Mutating a nanobody against a Gilliamella phage integrase domain

The starting design is a nanobody that sits across two helices and their connecting loop in a phage integrase central domain-containing protein from an unclassified Gilliamella. All structures and binding outcomes here come from computation, and none from laboratory measurement.

Target sequence: MFFLSKLFKSTKPQTVNQWLDEYIKILDGRNLKPKTIEIKTYLIKVIRQQIGDNPLPQITPPDISKIIKIYTDQDKAPSAKCMYHLLKDVFREAYAHGWNDRNPAEP

Starting nanobody: DVQLVESGGGVVQPGGSLRLSCVASGYSVSDLINGWYRQAPGKEREKVAHILISGRLHYADSAKGRFTISRDESKNTVYLQMNSLRPEDTAAYYCRAFDLRTAEPYWGQGTLVTVSS

Predicted structure:
């Protein structure tokens, strides 16, 4: 009689999208108002469109700058600032979890 | 298909209570952010309460201390218990779900609450 069964081990996220699926759980658990979480989720949708399929450890500062440029090209400096702060936090959390060796959004 | 069906609205006197129900299908109520909104005639739709995926609760100032949001995963239902109702609570009440992965909102058709003497 076998008492133990094999369980699926938690896996390292391979792509930015896989990491973002975990990151939204972190957002949900923070002491943030629901509207704030929803606004960040709309920004995350843009991140997914730009780099979602890319390998997580291979994201570079130019990849970050390209996303920010979307907003600065439209004279949306407040939105650019919000996106930059979000990208910093997304990759800071990835670094803190050991998924990246550095934060590509930091200088 | 995600569907949300509200029920439990009606006419009640000031100081009364009602419990609204929102039965969800096409998703588990524990997988999305669920909330209640309301819209009085001629006014913009406004937030009443949210229950996050984690179970954290948030209330509008007008609802704090009087209303309680909850969910029952076994019935796939979200509730709004409304106590100490006032005439200004008169509105159509809408259940809402929000998918964090897709940024997609889903709305019910609404249930009418009337608070009058």
């Amino acid at each position: 009689m076998f008492f133990l069964s094999k369980l699926f081990k938690s896996t390292k996220p391979q792509t930015v999208n896989q990491w973002l699926d975990e990151y939204i759980k972190i957002l949900d658990g923070r002491n943030l108002k629901p509207k704030t979480i929803e606004i960040k989720t709309y920004l995350i949708k843009v991140i997914r469109q730009q780099i979602g399929d890319n390998p997580l450890p291979q994201i570079t500062p130019p990849d970050i700058s390209k996303i920010i440029k979307i907003y600065t090209d439209q004279d949306k400096a407040p939105s650019a600032k919000c996106m930059y702060h979000l990208l910093k936090d997304v990759f800071r959390e990835a670094y803190a979890h050991g998924w990246n060796d550095r934060n590509p959004a930091e200088p | 298909d995600v569907q949300l069906v509200e029920s439990g609205g009606g006419v009640v006197q000031p100081g009364g209570s009602l419990r609204l129900s929102c039965v969800a299908s096409g998703y588990s109520v524990s997988d999305l952010i669920n909330g209640w909104y309301r819209q009085a005639p001629g006014k913009e739709r406004e937030k009443v309460a949210h229950i996050l995926i984690s179970g954290r609760l948030h209330y509008a100032d007008s609802a704090k201390g009087r209303f309680t949001i909850s969910r029952d995963e076994s019935k796939n239902t979200v509730y709004l218990q409304m106590n100490s109702l006032r005439p200004e609570d008169t509105a159509a009440y809408y259940c809402r779900a929000f998918d964090l992965r897709t940024a997609e909102p889903y709305w019910g058709q609404g249930t009418l609450v009337t608070v009058s003497s």

Residues are numbered sequentially along each chain, without an antibody numbering scheme. The nanobody's CDR2 loop covers target D28 through P34. Its CDR3 loop lies against target I24, I37, T41 and Y42, with salt bridges to D21 and E38. Each step mutates the reference, meaning the best design so far, and is compared with it.

Step 1. Problem: Binder S54 hydrogen bonds to target D28, and binder L100 rests against target I24, I37 and T41. What do S54M and L100F do? Solution: The variant is predicted to bind far worse, and it has no reliable placement on the target. Methionine lacks serine's hydroxyl, and phenylalanine may be too bulky for the leucine's space, but either mutation could be responsible.

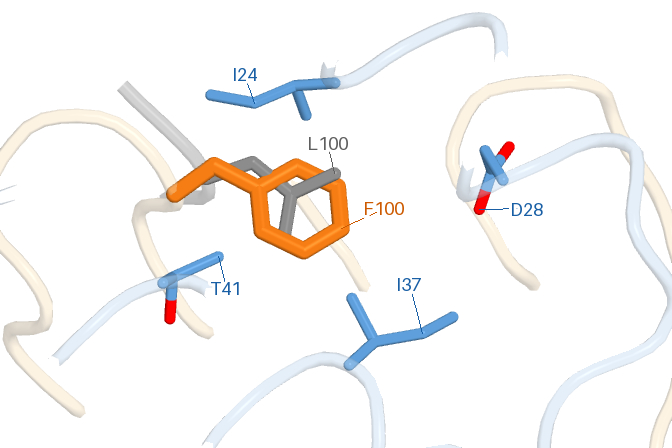
L100F beside target I24, D28, I37 and T41, with the old side chain gray, the new one orange and target residues blue. These views use one predicted model apiece and draw its polar contacts as dashes; the discussion ignores those that don't recur across predictions.

Step 2. Problem: Next to S54 and its bonds to target D28, binder R56 hydrogen bonds to the backbone of target D28, R30 and L32. How does S54K with R56F fare? Solution: It ranks far lower, with no dependable binding geometry. Lysine could in principle pair with D28, but is much longer than serine. Phenylalanine cannot donate hydrogen bonds to backbone carbonyls, so both mutations may undo the hold on the loop.

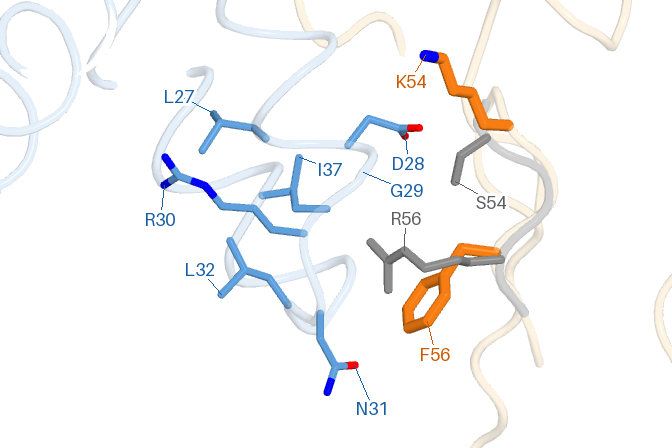
R56F and S54K overlaid on the reference pose, near target D28, R30, N31 and L32.

Step 3. Problem: Binder I53 touches target D28 and bonds to it through the backbone, while binder H58 leans on target P34. What follows from I53R and H58D? Solution: The pair is predicted to be severely damaging, and the position of the nanobody becomes uncertain. Arginine may be repelled by nearby target K25, although this step cannot separate the two new charges.

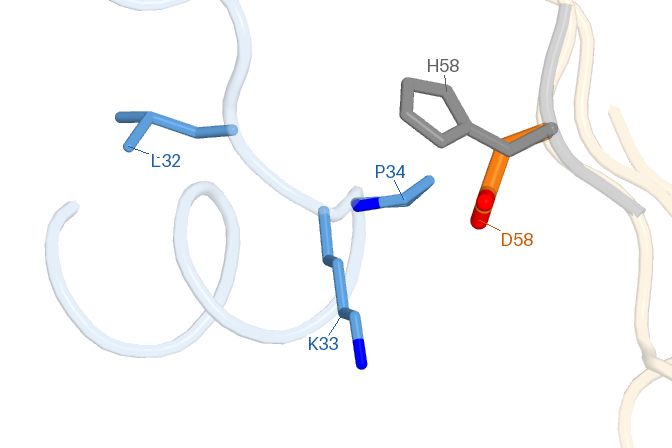
H58D overlaid on the reference pose, near target L32, K33 and P34.

Step 4. Problem: Binder R56 holds the target's loop backbone, and binder R101 contacts target I24 and forms a salt bridge with D21. What happens with R56P and R101T? Solution: Predicted binding is greatly reduced, and no trustworthy complex emerges. Proline offers no hydrogen bond donor and restricts the backbone, while threonine is short and uncharged. Polar links are probably lost in both CDRs.

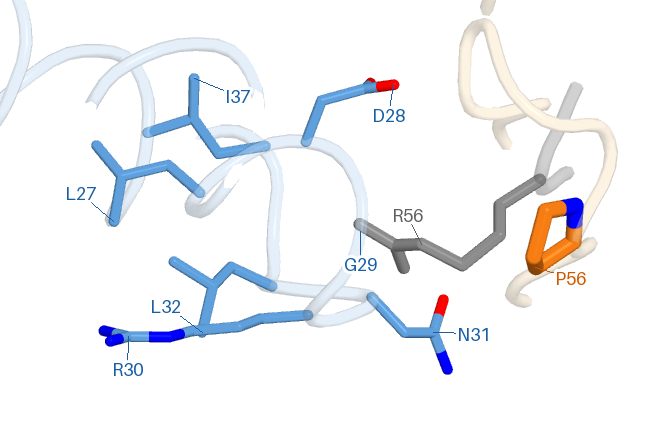
R56P near target D28, R30, N31 and L32.

Step 5. Problem: Binder H50 and L52 both lie against target P34. How do H50Q and L52H compare? Solution: They are predicted to be tolerated, ranking about level with the reference, which stays in place. Q50 still meets P34, while H52 touches and hydrogen bonds to target D28. Binder S54 loses a hydrogen bond to D28, and L100 loses contact with target I37, so the gains and losses may cancel.

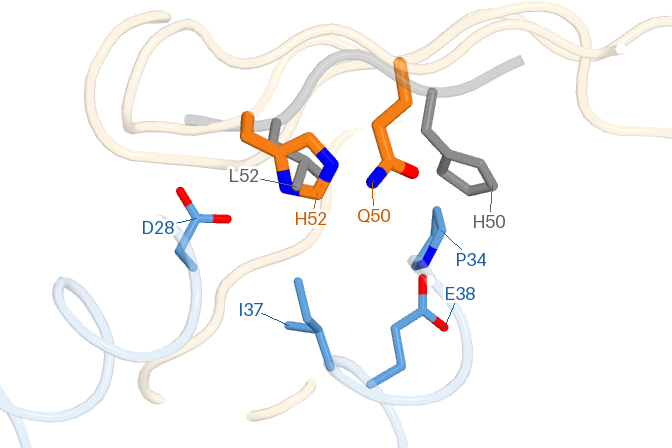
L52H and H50Q with target D28, P34, I37 and E38.

Step 6. Problem: Binder L52 contacts target P34, and binder F98 lies along target E38, T41 and Y42. What is the effect of L52F and F98Y? Solution: The variant is predicted to bind far better and becomes the reference. F52 spans target D28, P34 and I37, while Y98 stays against E38 and hydrogen bonds to T41. Binder R56 also settles against target R30. Fuller packing and the new hydroxyl plausibly outweigh the costs: binder L100 leaves target I37, binder A103 leaves target Y42, and binder R101 nears the like charge of target R48. Neither mutation can be credited alone.

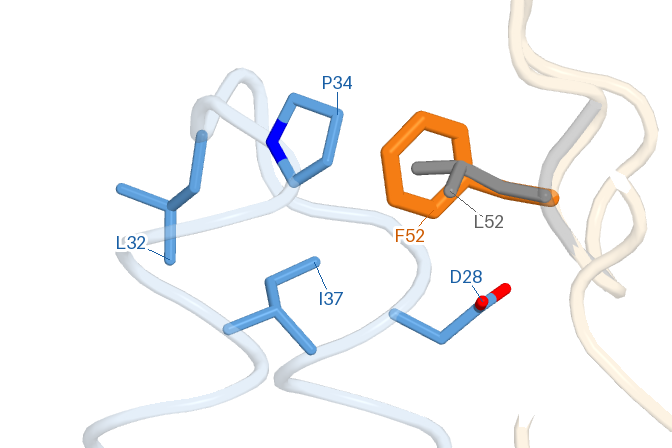
L52F among target D28, L32, P34 and I37.

Step 7. Problem: Binder I33, in CDR1, only grazes target D28 and I37, and binder L100 now contacts target I24, D28 and T41. What comes of I33F and L100I? Solution: This design ranks far lower. F33 reaches target P34 and E38, and I100 keeps I24 and T41 but not D28. Binder R56 no longer rests against target R30, nor A103 against T41. The added ring or the altered branching may shift how the nanobody sits.

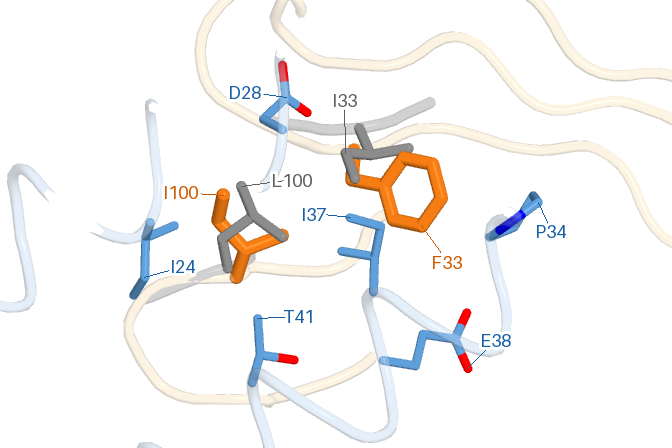
L100I and I33F with target I24, D28, P34, I37, E38 and T41.

Step 8. Problem: Binder R56 bonds to the loop backbone and lies against target R30 and N31, while binder A103 touches target T41. Where do R56S and A103S lead? Solution: Predicted binding is sharply reduced, and the complex cannot be placed reliably. Serine is probably too short to bridge the backbone groups that arginine reaches, though a more polar residue 103 could also contribute.

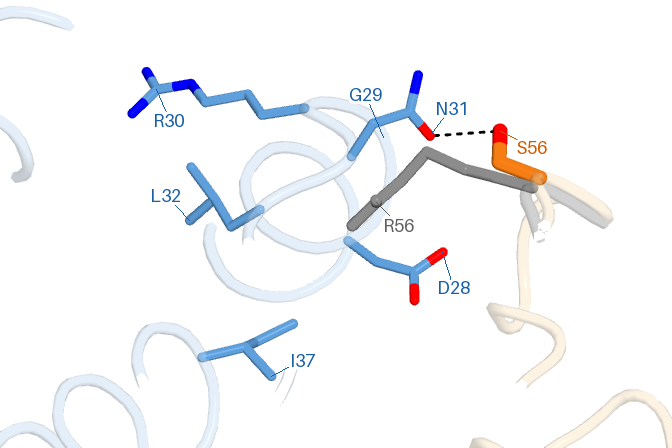
R56S near target D28, R30, N31 and L32.

Step 9. Problem: Binder I53 sits against target D28, and binder H58 against target P34. What do I53M and H58D bring? Solution: The pair is predicted to be advantageous and is carried forward. M53 keeps the contact and backbone bond with D28 and extends to target K25. D58 stays on P34 and adds a salt bridge with target K33, a likely source of gain. Binder L100 trades target D28 for I37. Since step 3 also contains H58D, arginine 53 looks the likelier cause of that loss, although the references differ.

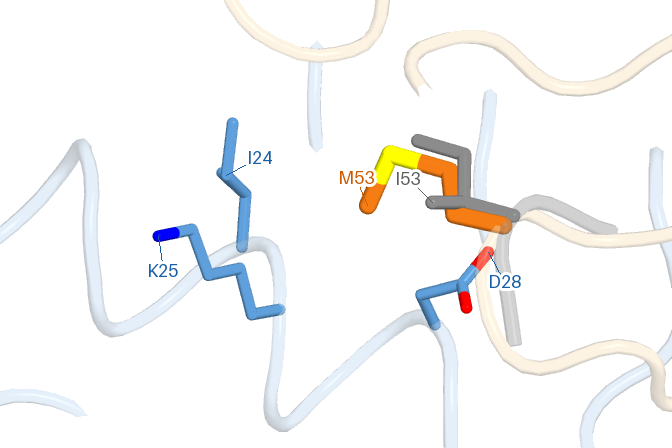
I53M beside target I24, K25 and D28.

Step 10. Problem: Binder S54 hydrogen bonds to target D28, and binder E104 forms a salt bridge with target K45. How does the design respond to S54F and E104D? Solution: It is predicted to bind much worse, with no settled orientation. Phenylalanine puts a large ring in place of a small hydroxyl-bearing side chain, and aspartate keeps glutamate's charge but may fall short of K45.

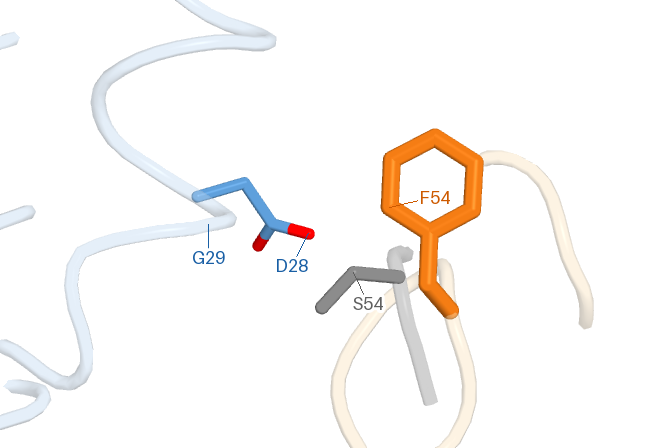
S54F near target D28 and G29.

Step 11. Problem: Binder L100 covers target I24, I37 and T41. Binder R101 here touches target D21 and has a backbone hydrogen bond with target R48. What results from L100D and R101N? Solution: The mutations are predicted to be highly damaging, leaving the binding geometry unresolved. Burying aspartate against a mostly nonpolar patch is probably costly, and asparagine lacks the reach and charge that suit D21.

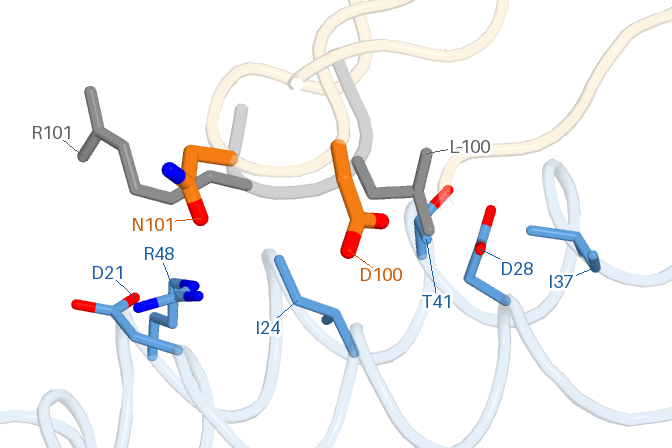
L100D and R101N overlaid on the reference pose, near target D21, I24, I37, T41 and R48.

Step 12. Problem: Binder S28 and L32, both in CDR1, make no consistent contact with the target. What do S28T and L32F do? Solution: Predicted binding is improved, and both mutations join the reference. Neither new residue steadily touches the target, and binder M53 loses its contact with target K25. The contacts do not explain the gain, and an effect on CDR1 shape is only a guess.

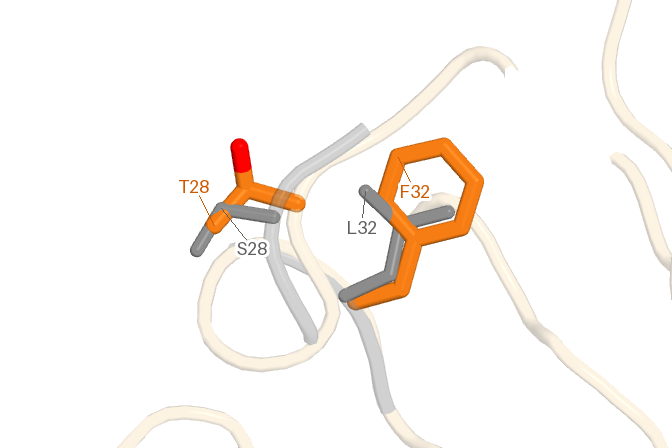
S28T and L32F in the binder, with no target residue close enough to draw.

Step 13. Problem: Binder R56 engages the target's loop, and binder R96 forms a salt bridge with target E38. How do R56S and R96I perform? Solution: The variant ranks far lower and finds no convincing position. Isoleucine cannot pair with E38, but the large loss with R56S in step 8 suggests that losing arginine 56 might be enough.

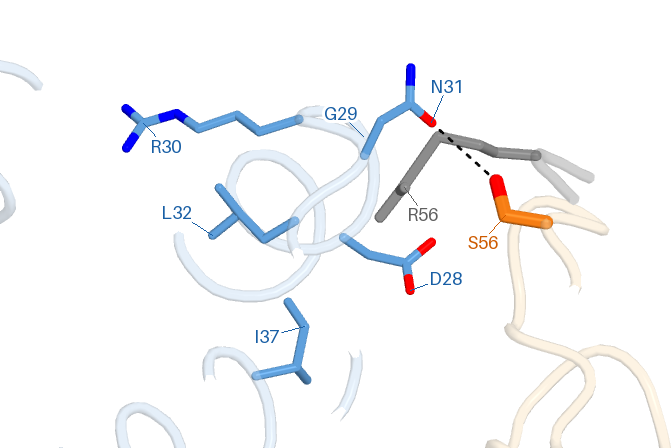
R56S with target D28, G29, R30, N31 and L32.

Step 14. Problem: Binder F52 spans target D28, P34 and I37, and binder D58 pairs with target K33 and touches P34. What happens when F52L and D58H restore the starting residues? Solution: The design is predicted to bind worse. L52 touches D28 and I37 but not P34, H58 keeps P34 without the salt bridge, and binder I33 loses target I37. This supports the ring and the acid together without apportioning their value.

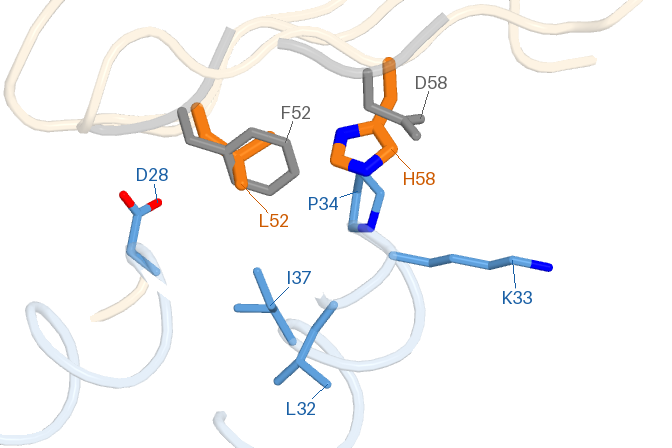
F52L and D58H with target D28, K33, P34 and I37.

Step 15. Problem: Binder D58 and R96 form salt bridges with target K33 and E38, respectively. What is the effect of D58S and R96T? Solution: Predicted binding is greatly reduced. S58 only brushes target P34, and T96 makes no lasting contact. Both salt bridges are gone, which probably accounts for the drop.

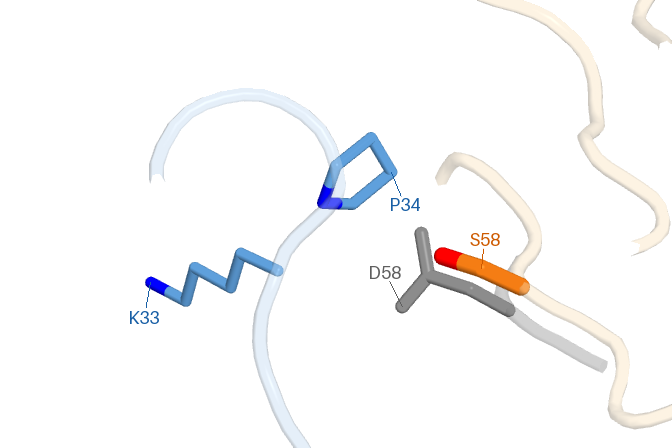
D58S beside target K33 and P34.

Step 16. Problem: Binder S54 bonds to target D28, while binder Y98 lies against target E38 and hydrogen bonds to its backbone and to T41. How do S54T and Y98S fare? Solution: They are predicted to be very damaging, and no reliable complex results. Both keep a hydroxyl, but serine lacks tyrosine's ring and reach, and threonine's extra methyl may crowd the site near D28.

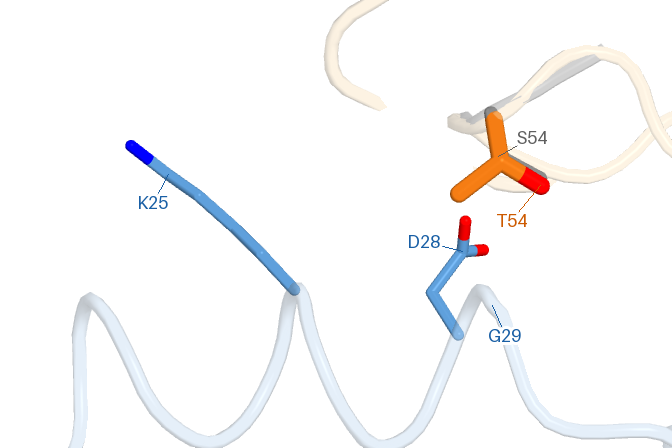
S54T overlaid on the reference pose, near target K25, D28 and G29.

The best design overall is the reference from step 12, carrying S28T, L32F, L52F, I53M, H58D and F98Y. It ranks far higher than the start, and its interface is predicted with confidence.

Final nanobody: DVQLVESGGGVVQPGGSLRLSCVASGYTVSDFINGWYRQAPGKEREKVAHIFMSGRLDYADSAKGRFTISRDESKNTVYLQMNSLRPEDTAAYYCRAYDLRTAEPYWGQGTLVTVSS

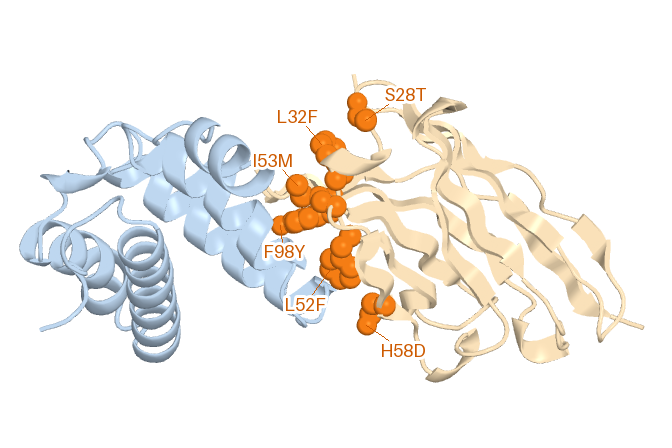
The final complex, with the target pale blue, the binder pale orange and side chains that differ from the start as orange spheres.

What does this target want from a binder? Around target D28 and the following loop, the predictions favor a small hydrogen bonding serine at binder 54 and a long donor, arginine, at 56. They favor phenylalanine at binder 52 over target P34 and I37, a neutral side chain such as methionine at 53, and aspartate at 58 facing target K33. In CDR3, they favor arginines at 96 and 101 opposite target E38 and D21, tyrosine at 98 reaching E38 and T41, and leucine at 100 on the patch of I24, I37 and T41. Binder T28 and F32 are favored together for reasons that remain unclear.

The predictions argue against replacing binder S54 or R56, removing the salt bridges, shrinking Y98, placing a positive charge at 53, or changing the shape or charge of L100. Because every step pairs two mutations, each single-position preference is an inference, best supported at 54 and 56, where varied replacements all accompany large predicted losses.